Editing a nanobody against the Listeria ribonuclease P protein

A phenylalanine projecting from a helix was the landmark of this site on the ribonuclease P protein component of Listeria monocytogenes serovar 1/2a. All structures and binding changes described here were computed, and none was measured.

Target sequence: MKKKYRIKKNDDFQKVFRRGKSFANRQFVVYTLKQEGSNHFRIGLSVSKKIGNAVCRNRIKRYIRQSFHELESQINPENEYIIIARKPAANMDFHEVKKSLIHVLKVGRVLKQKPNNSK

Starting nanobody: EVQLVESGGGLVQPGRSLTLSCAASGFISDGAIRGWYRQAPGKQRELVAAILEDLIGYADSVKGRFTISRDNAKNSIYLQMNSLRPEDTALYYCAAKKLLGSGRTYWGQGTQVTVSS

Backbone model:
């Protein structure tokens, strides 16, 4: 994922804490903040050391980044997202991660409508 | 519900250090943003530091002097305040974001920090 899709740590994190919305499922917590006028979303990732070693954590980060890349056309470009992987995500493969992210993004109403055959 | 209790405030001389603690009663998810705010007399409450797993943010006025940390086993966060200045004088509040809904914030009662010679 290109650097322009990554949250700059300090300013945006503080804004999310002050004004962000949050939603979750069993595997992920998501915070969102609207960035009016942006033509692309940005994401920040946090994967707890409780999930596993560095290899495991980096694998989960890759799956999240790739999932957002594949969902790009369905994701509101005027939002920033902080994605926190919870312990139940530790042993998930890419398909399971993407499915769970689609679910949690729908919970938060930040995912555009998909065709019925995508369920 | 969650209750937050701050401690560690006091009167100190400029250049000295203090450590604030905030213990939570009740469940706070590891995925919840936690932080410290402060309010000086006659001023608006301002964010000082926030922590979410490995993501940490500081207000510019405290960057390099203050350090936020957490101890999940004690359900607590801390604020190490070094090189204190008179302008750091304020009532310091612990805060935690609620995970569901609009992101409402739980607040502590506050602990006073006074920096004067």
């Amino acid at each position: 994922m290109k650097k322009k899709y990554r949250i700059k740590k300090n300013d945006d994190f503080q804004k999310v804490f002050r004004r962000g919305k949050s939603f979750a499922n069993r595997q992920f917590v998501v915070y969102t903040l609207k960035q009016e006028g942006s033509n692309h979303f940005r994401i920040g990732l946090s994967v707890s050391k409780k999930i596993g070693n560095a290899v495991c954590r980096n694998r989960i980060k890759r799956y999240i980044r790739q999932s957002f890349h594949e969902l790009e056309s369905q994701i509101n470009p005027e939002n920033e997202y902080i994605i926190i992987a919870r312990k139940p995500a530790a042993n998930m493969d890419f398909h399971e991660v993407k499915k769970s992210l689609i679910h949690v993004l729908k919970v938060g109403r930040v995912l555009k409508q998909k065709p019925n055959n995508s369920k | 519900e969650v209750q937050l209790v701050e401690s560690g405030g006091g009167l100190v001389q400029p250049g000295r250090s203090l450590t604030l603690s905030c213990a939570a009663s009740g469940f706070i998810s590891d995925g919840a943003i936690r932080g410290w705010y402060r309010q000086a007399p006659g001023k608006q409450r301002e964010l000082v530091a926030a922590i979410l797993e490995d993501l940490i943010g500081y207000a510019d006025s405290v960057k390099g002097r203050f350090t936020i940390s957490r101890d999940n086993a004690k359900n607590s966060i801390y604020l190490q305040m070094n090189s204190l200045r008179p302008e750091d004088t304020a009532l310091y509040y612990c805060a935690a974001k609620k995970l569901l809904g609009s992101g409402r914030t739980y607040w502590g009662q506050g602990t006073q920090v006074t920096v004067s010679s």

Numbering runs sequentially along each chain, without an antibody scheme, and all edits were to the binder. That phenylalanine, target F17, initially lay against binder I33, Y37, L47, A50 and K97. The binder's CDR2 loop reached target F13, S46 and I84, while CDR3 met target S22 and V29. Each candidate was built on the best design so far, called the parent.

(1) G57L replaced a CDR2 glycine that only grazed target N10, F13 and Q14. Relative to the parent, the edit was predicted to disfavor complex formation, and it was dropped. The leucine rested against target F13 and F17, but the binder shifted, and its D30 lost a salt bridge to target K50, which paired with binder E53 instead. The original arrangement probably lacked room for the added side chain.

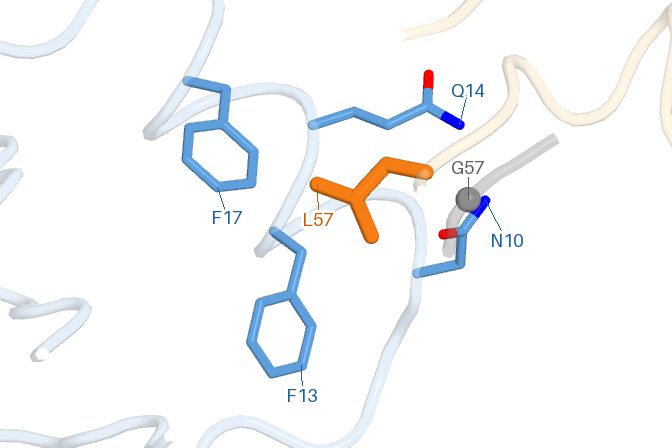
G57L beside target N10, F13, Q14 and F17, with the old residue gray, the new one orange and target residues blue. Here and below, any dashes link polar atoms that lie close in one sampled model; the text counts only contacts that most of the models share.

(2) R34M and I56T changed residues in marginal contact with target F17 and F13, respectively. The binder with both was a comparable predicted hit, so the parent stayed. The new side chains remained just as peripheral, which may explain why losing a charge and some hydrophobic bulk mattered little.

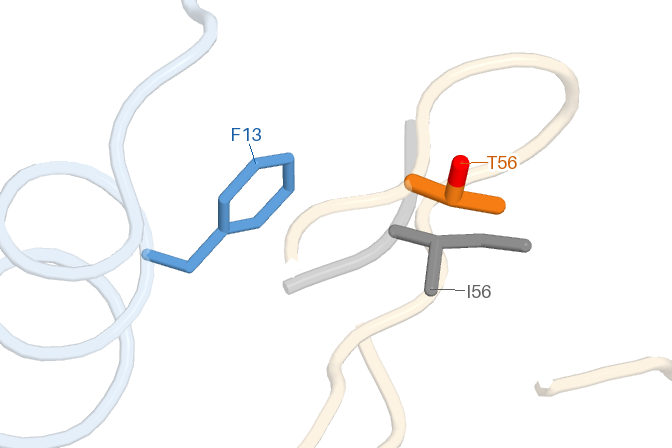
I56T shown with target F13.

(3) L100G removed a CDR3 side chain that scarcely reached target S22. The variant gained greatly in predicted affinity and became the parent. The glycine made a backbone hydrogen bond to target S22, while binder L99 gave up its own. Glycine allows backbone angles unfavorable to other residues, and plausibly let the loop settle against this target strand.

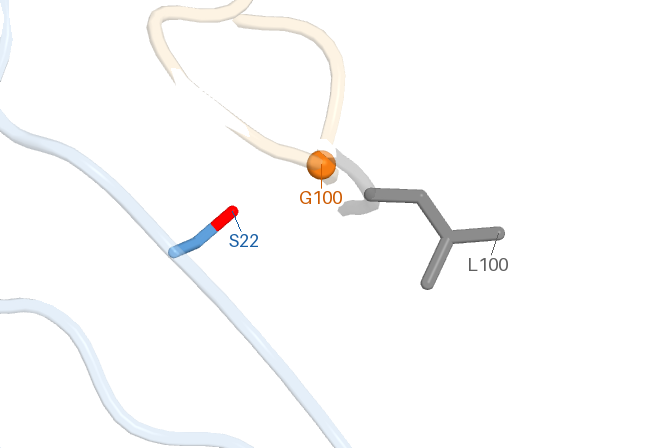
L100G shown with target S22.

(4) D30K reversed the charge paired with target K50, and L52F enlarged a leucine nestled among target F13, Y31, I82 and I84. Modelled binding moved downward, and neither edit was kept. The lysine placed a positive charge near target K50, and the phenylalanine retained three of the leucine's partners but lost target F13. Two backbone hydrogen bonds to target Y31 also disappeared. Repulsion, crowding or both could have been responsible.

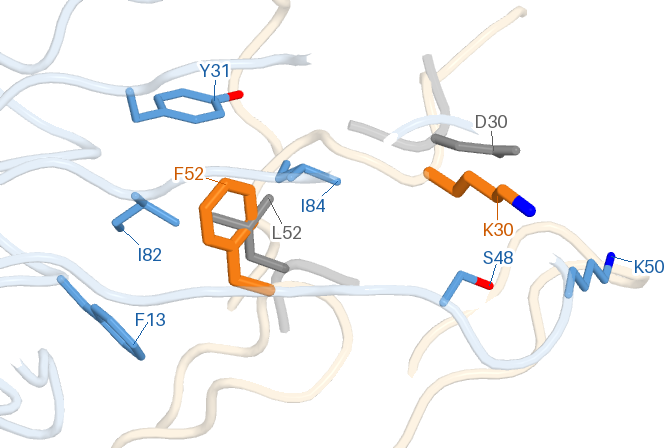
L52F and D30K among target F13, Y31, S48, K50, I82 and I84.

(5) I33V shortened a residue touching target F13, V16 and F17, while L99Y replaced one lying on target V29 and Y31. Introducing the pair brought a decline in predicted binding, and the parent stood. The tyrosine added target A24 and a hydrogen bond to target R86. However, the binder moved, and the valine lost contact with target F13 and V16, along with the backbone bond to target Y31. Thinner coverage of the helix may have outweighed the additions, although neither edit was tested alone.

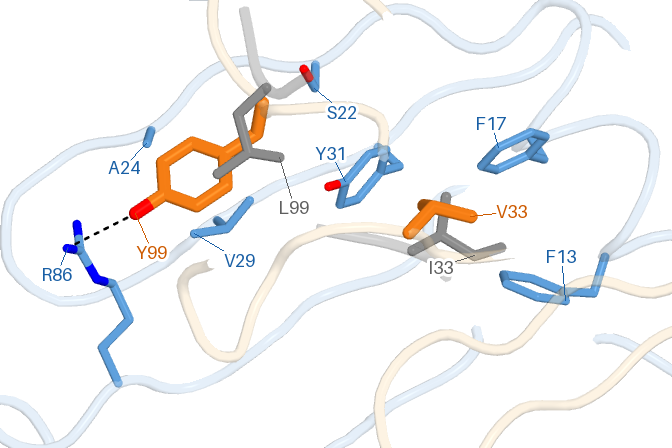
L99Y and I33V among target F13, F17, S22, A24, V29, Y31 and R86.

(6) G101R replaced a glycine whose backbone bonded to that of target S22. The computed verdict was a probably impaired binder, and the candidate was set aside. The arginine kept that bond and added one to the backbone of target V107. Elsewhere, binder D30 lost its salt bridge and binder L55 left target L45 and S46, losses that may have outweighed the local gain.

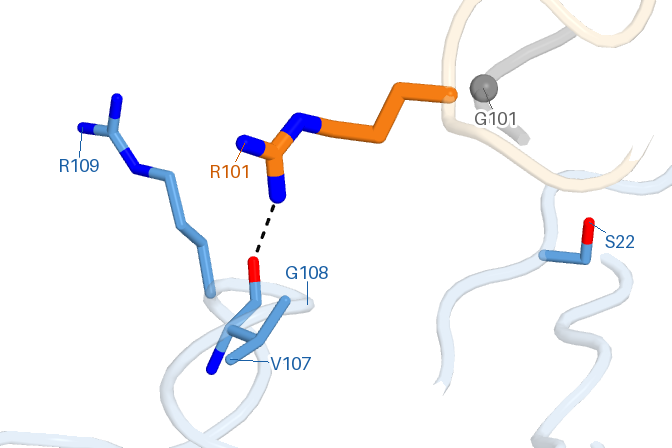
G101R shown with target S22, V107, G108 and R109.

(7) D54V changed a residue with a backbone hydrogen bond to target S46, and I56R one that brushed target F13. The pair was predicted to favor complex formation, and this candidate became the parent. The valine preserved the bond and also pressed against target S46, whereas the arginine only skirted target K8 and F13. Closer packing by the valine was a plausible cause, but the two contributions could not be separated.

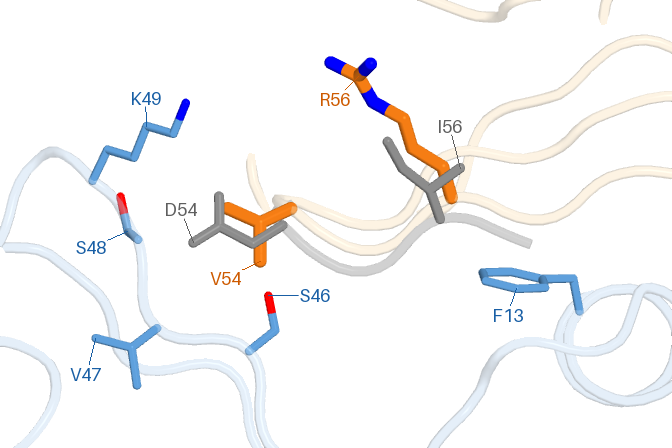
D54V and I56R beside target F13, S46, V47, S48 and K49.

(8) E53D shortened a glutamate that touched target S46, S48 and I84 and hydrogen-bonded to S48, while G101R again replaced the glycine bonded to target S22. The resulting binder was a stronger predicted hit, and both edits were carried forward. The aspartate hydrogen-bonded to target S46 and stayed against I84. The arginine kept the backbone bond but lay near the similarly charged target R109. Since G101R alone had probably hurt an earlier parent, the shorter acid was a possible explanation, though it was never isolated.

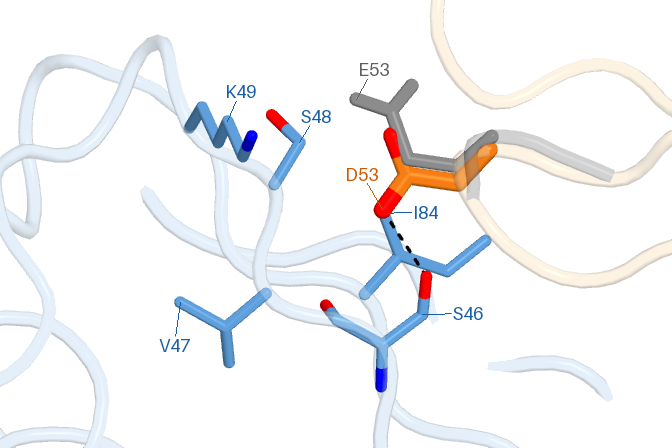
E53D beside target S46, V47, S48, K49 and I84.

(9) G35V enlarged a glycine at the fringe of target F17, and R101W replaced the arginine bonded to target S22 near R109. The variant kept its predicted affinity and did not displace the parent. The valine met target F17, while the tryptophan lost the backbone bond and hardly touched target K21 and S22. Added packing and relief of repulsion may have offset the lost bond.

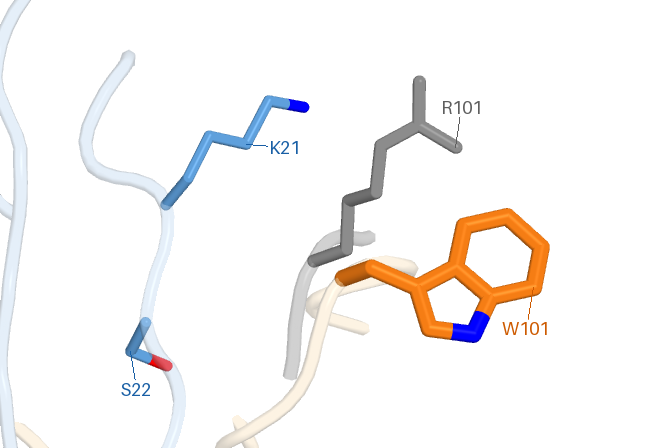
R101W shown with target K21 and S22.

(10) D30W removed the acid paired with target K50, and G57Y replaced a glycine in faint contact with target K8 and F13. Modelled binding moved sharply downward, and both edits were discarded. The tryptophan lay against target I84 and R86 and the tyrosine against target N10 and F13, while binder L47 lost its hold on N10. The missing salt bridge and bulk beside the helix were both likely costs, consistent with candidates 1 and 4.

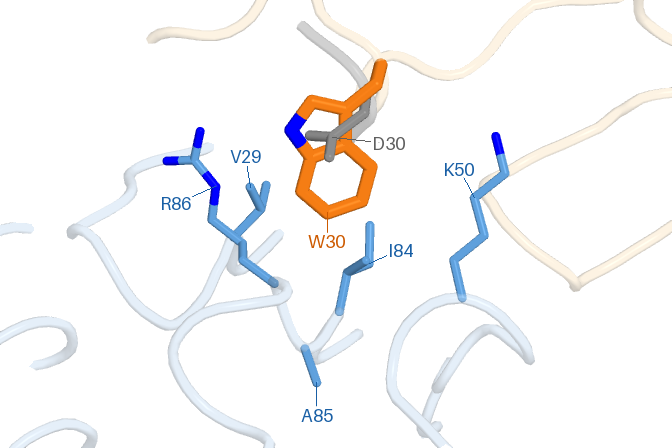
D30W among target V29, K50, I84, A85 and R86.

(11) Y58H altered a residue just within reach of target N10, and L99Y again replaced the leucine on target V29 and Y31. Together they produced a decline in predicted binding and were not retained. The histidine stayed peripheral. The new tyrosine reached target A24 and bonded to R86 but left Y31, and binder I33 lost its backbone bond to that residue. Both candidates carrying L99Y had now fared worse, suggesting, without proving, that the larger ring fitted poorly.

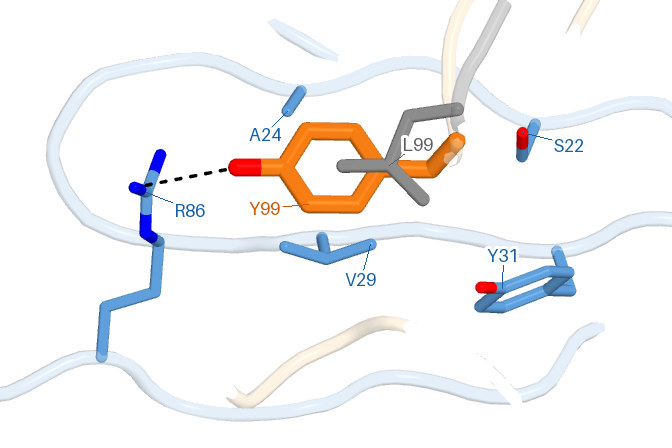
L99Y among target S22, A24, V29, Y31 and R86.

(12) D53N neutralized the aspartate that bonded to target S46 and touched I84. The computed verdict was an equivalent binder, leaving the parent in place. The asparagine kept those contacts and added a bond to the backbone of target S46, while binder V54 lost its contacts with S46 and S48. A negative charge therefore appeared dispensable at this position.

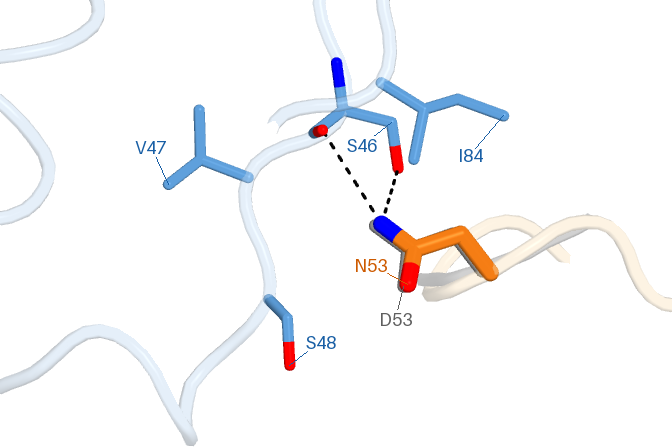
D53N beside target S46, V47, S48 and I84.

(13) V54N replaced the valine against target S46 and S48, and R101E reversed the charge near target R109. The pair was predicted to leave complex formation about unchanged, and was not adopted. Both positions kept their backbone bonds, the asparagine added a hydrogen bond to target S46, and binder D53 gained a salt bridge to target K50. The contacts did not explain why these apparent gains brought no benefit.

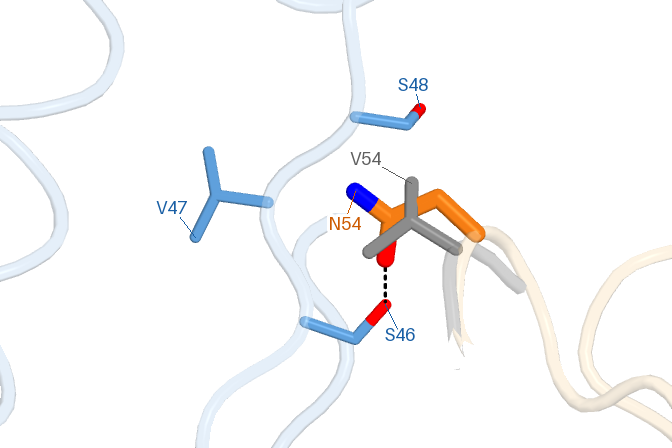
V54N beside target S46, V47 and S48.

(14) A50I enlarged an alanine seated against target F13. This binder was a far weaker predicted hit than the parent and was rejected. The isoleucine touched both target F13 and F17, but binder I33 lost target F13, and binder L47 lost its packing and backbone bond with target N10. The branched side chain probably overfilled a tight space and displaced its neighbors.

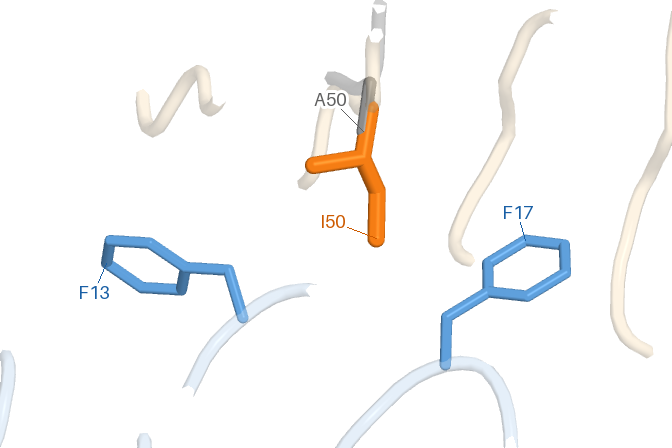
A50I shown with target F13 and F17.

The best design overall was candidate 8, carrying E53D, D54V, I56R, L100G and G101R. Its predicted binding was far better than that of the starting nanobody, and its interface was modelled with confidence.

Final sequence: EVQLVESGGGLVQPGRSLTLSCAASGFISDGAIRGWYRQAPGKQRELVAAILDVLRGYADSVKGRFTISRDNAKNSIYLQMNSLRPEDTALYYCAAKKLGRSGRTYWGQGTQVTVSS

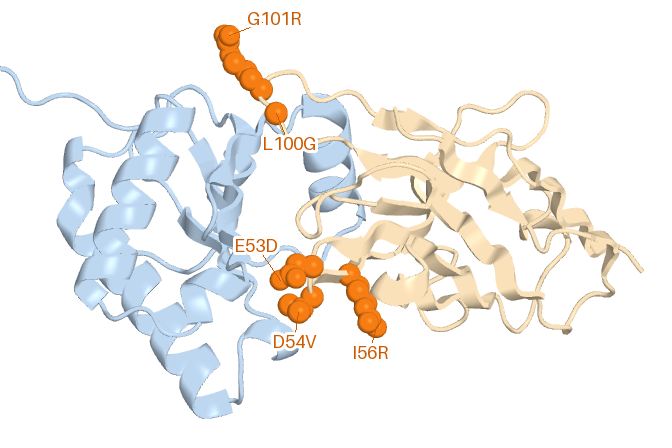
The final complex, with the target pale blue, the binder pale orange and side chains differing from the start as orange spheres.

The predictions favored a binder that covered target F13 and F17 with a close-fitting, largely hydrophobic surface built from I33, Y37, L47 and a small A50. On the target's strands they favored leucines at binder positions 52 and 99, a short hydrogen-bonding aspartate or asparagine at 53 facing target S46, and above all glycine at 100 beside target S22. An acid at binder position 30 appeared worth keeping opposite target K50. Binder positions 34, 54, 56 and 101 accepted varied chemistry, at least in paired edits.

The clearest thing to avoid was added bulk at binder positions 50 and 57, where new contacts with the helix came with weaker predicted binding. With less certainty, because the edits came in pairs, the predictions also argued against replacing D30, shortening I33 or placing aromatic rings at 52 and 99.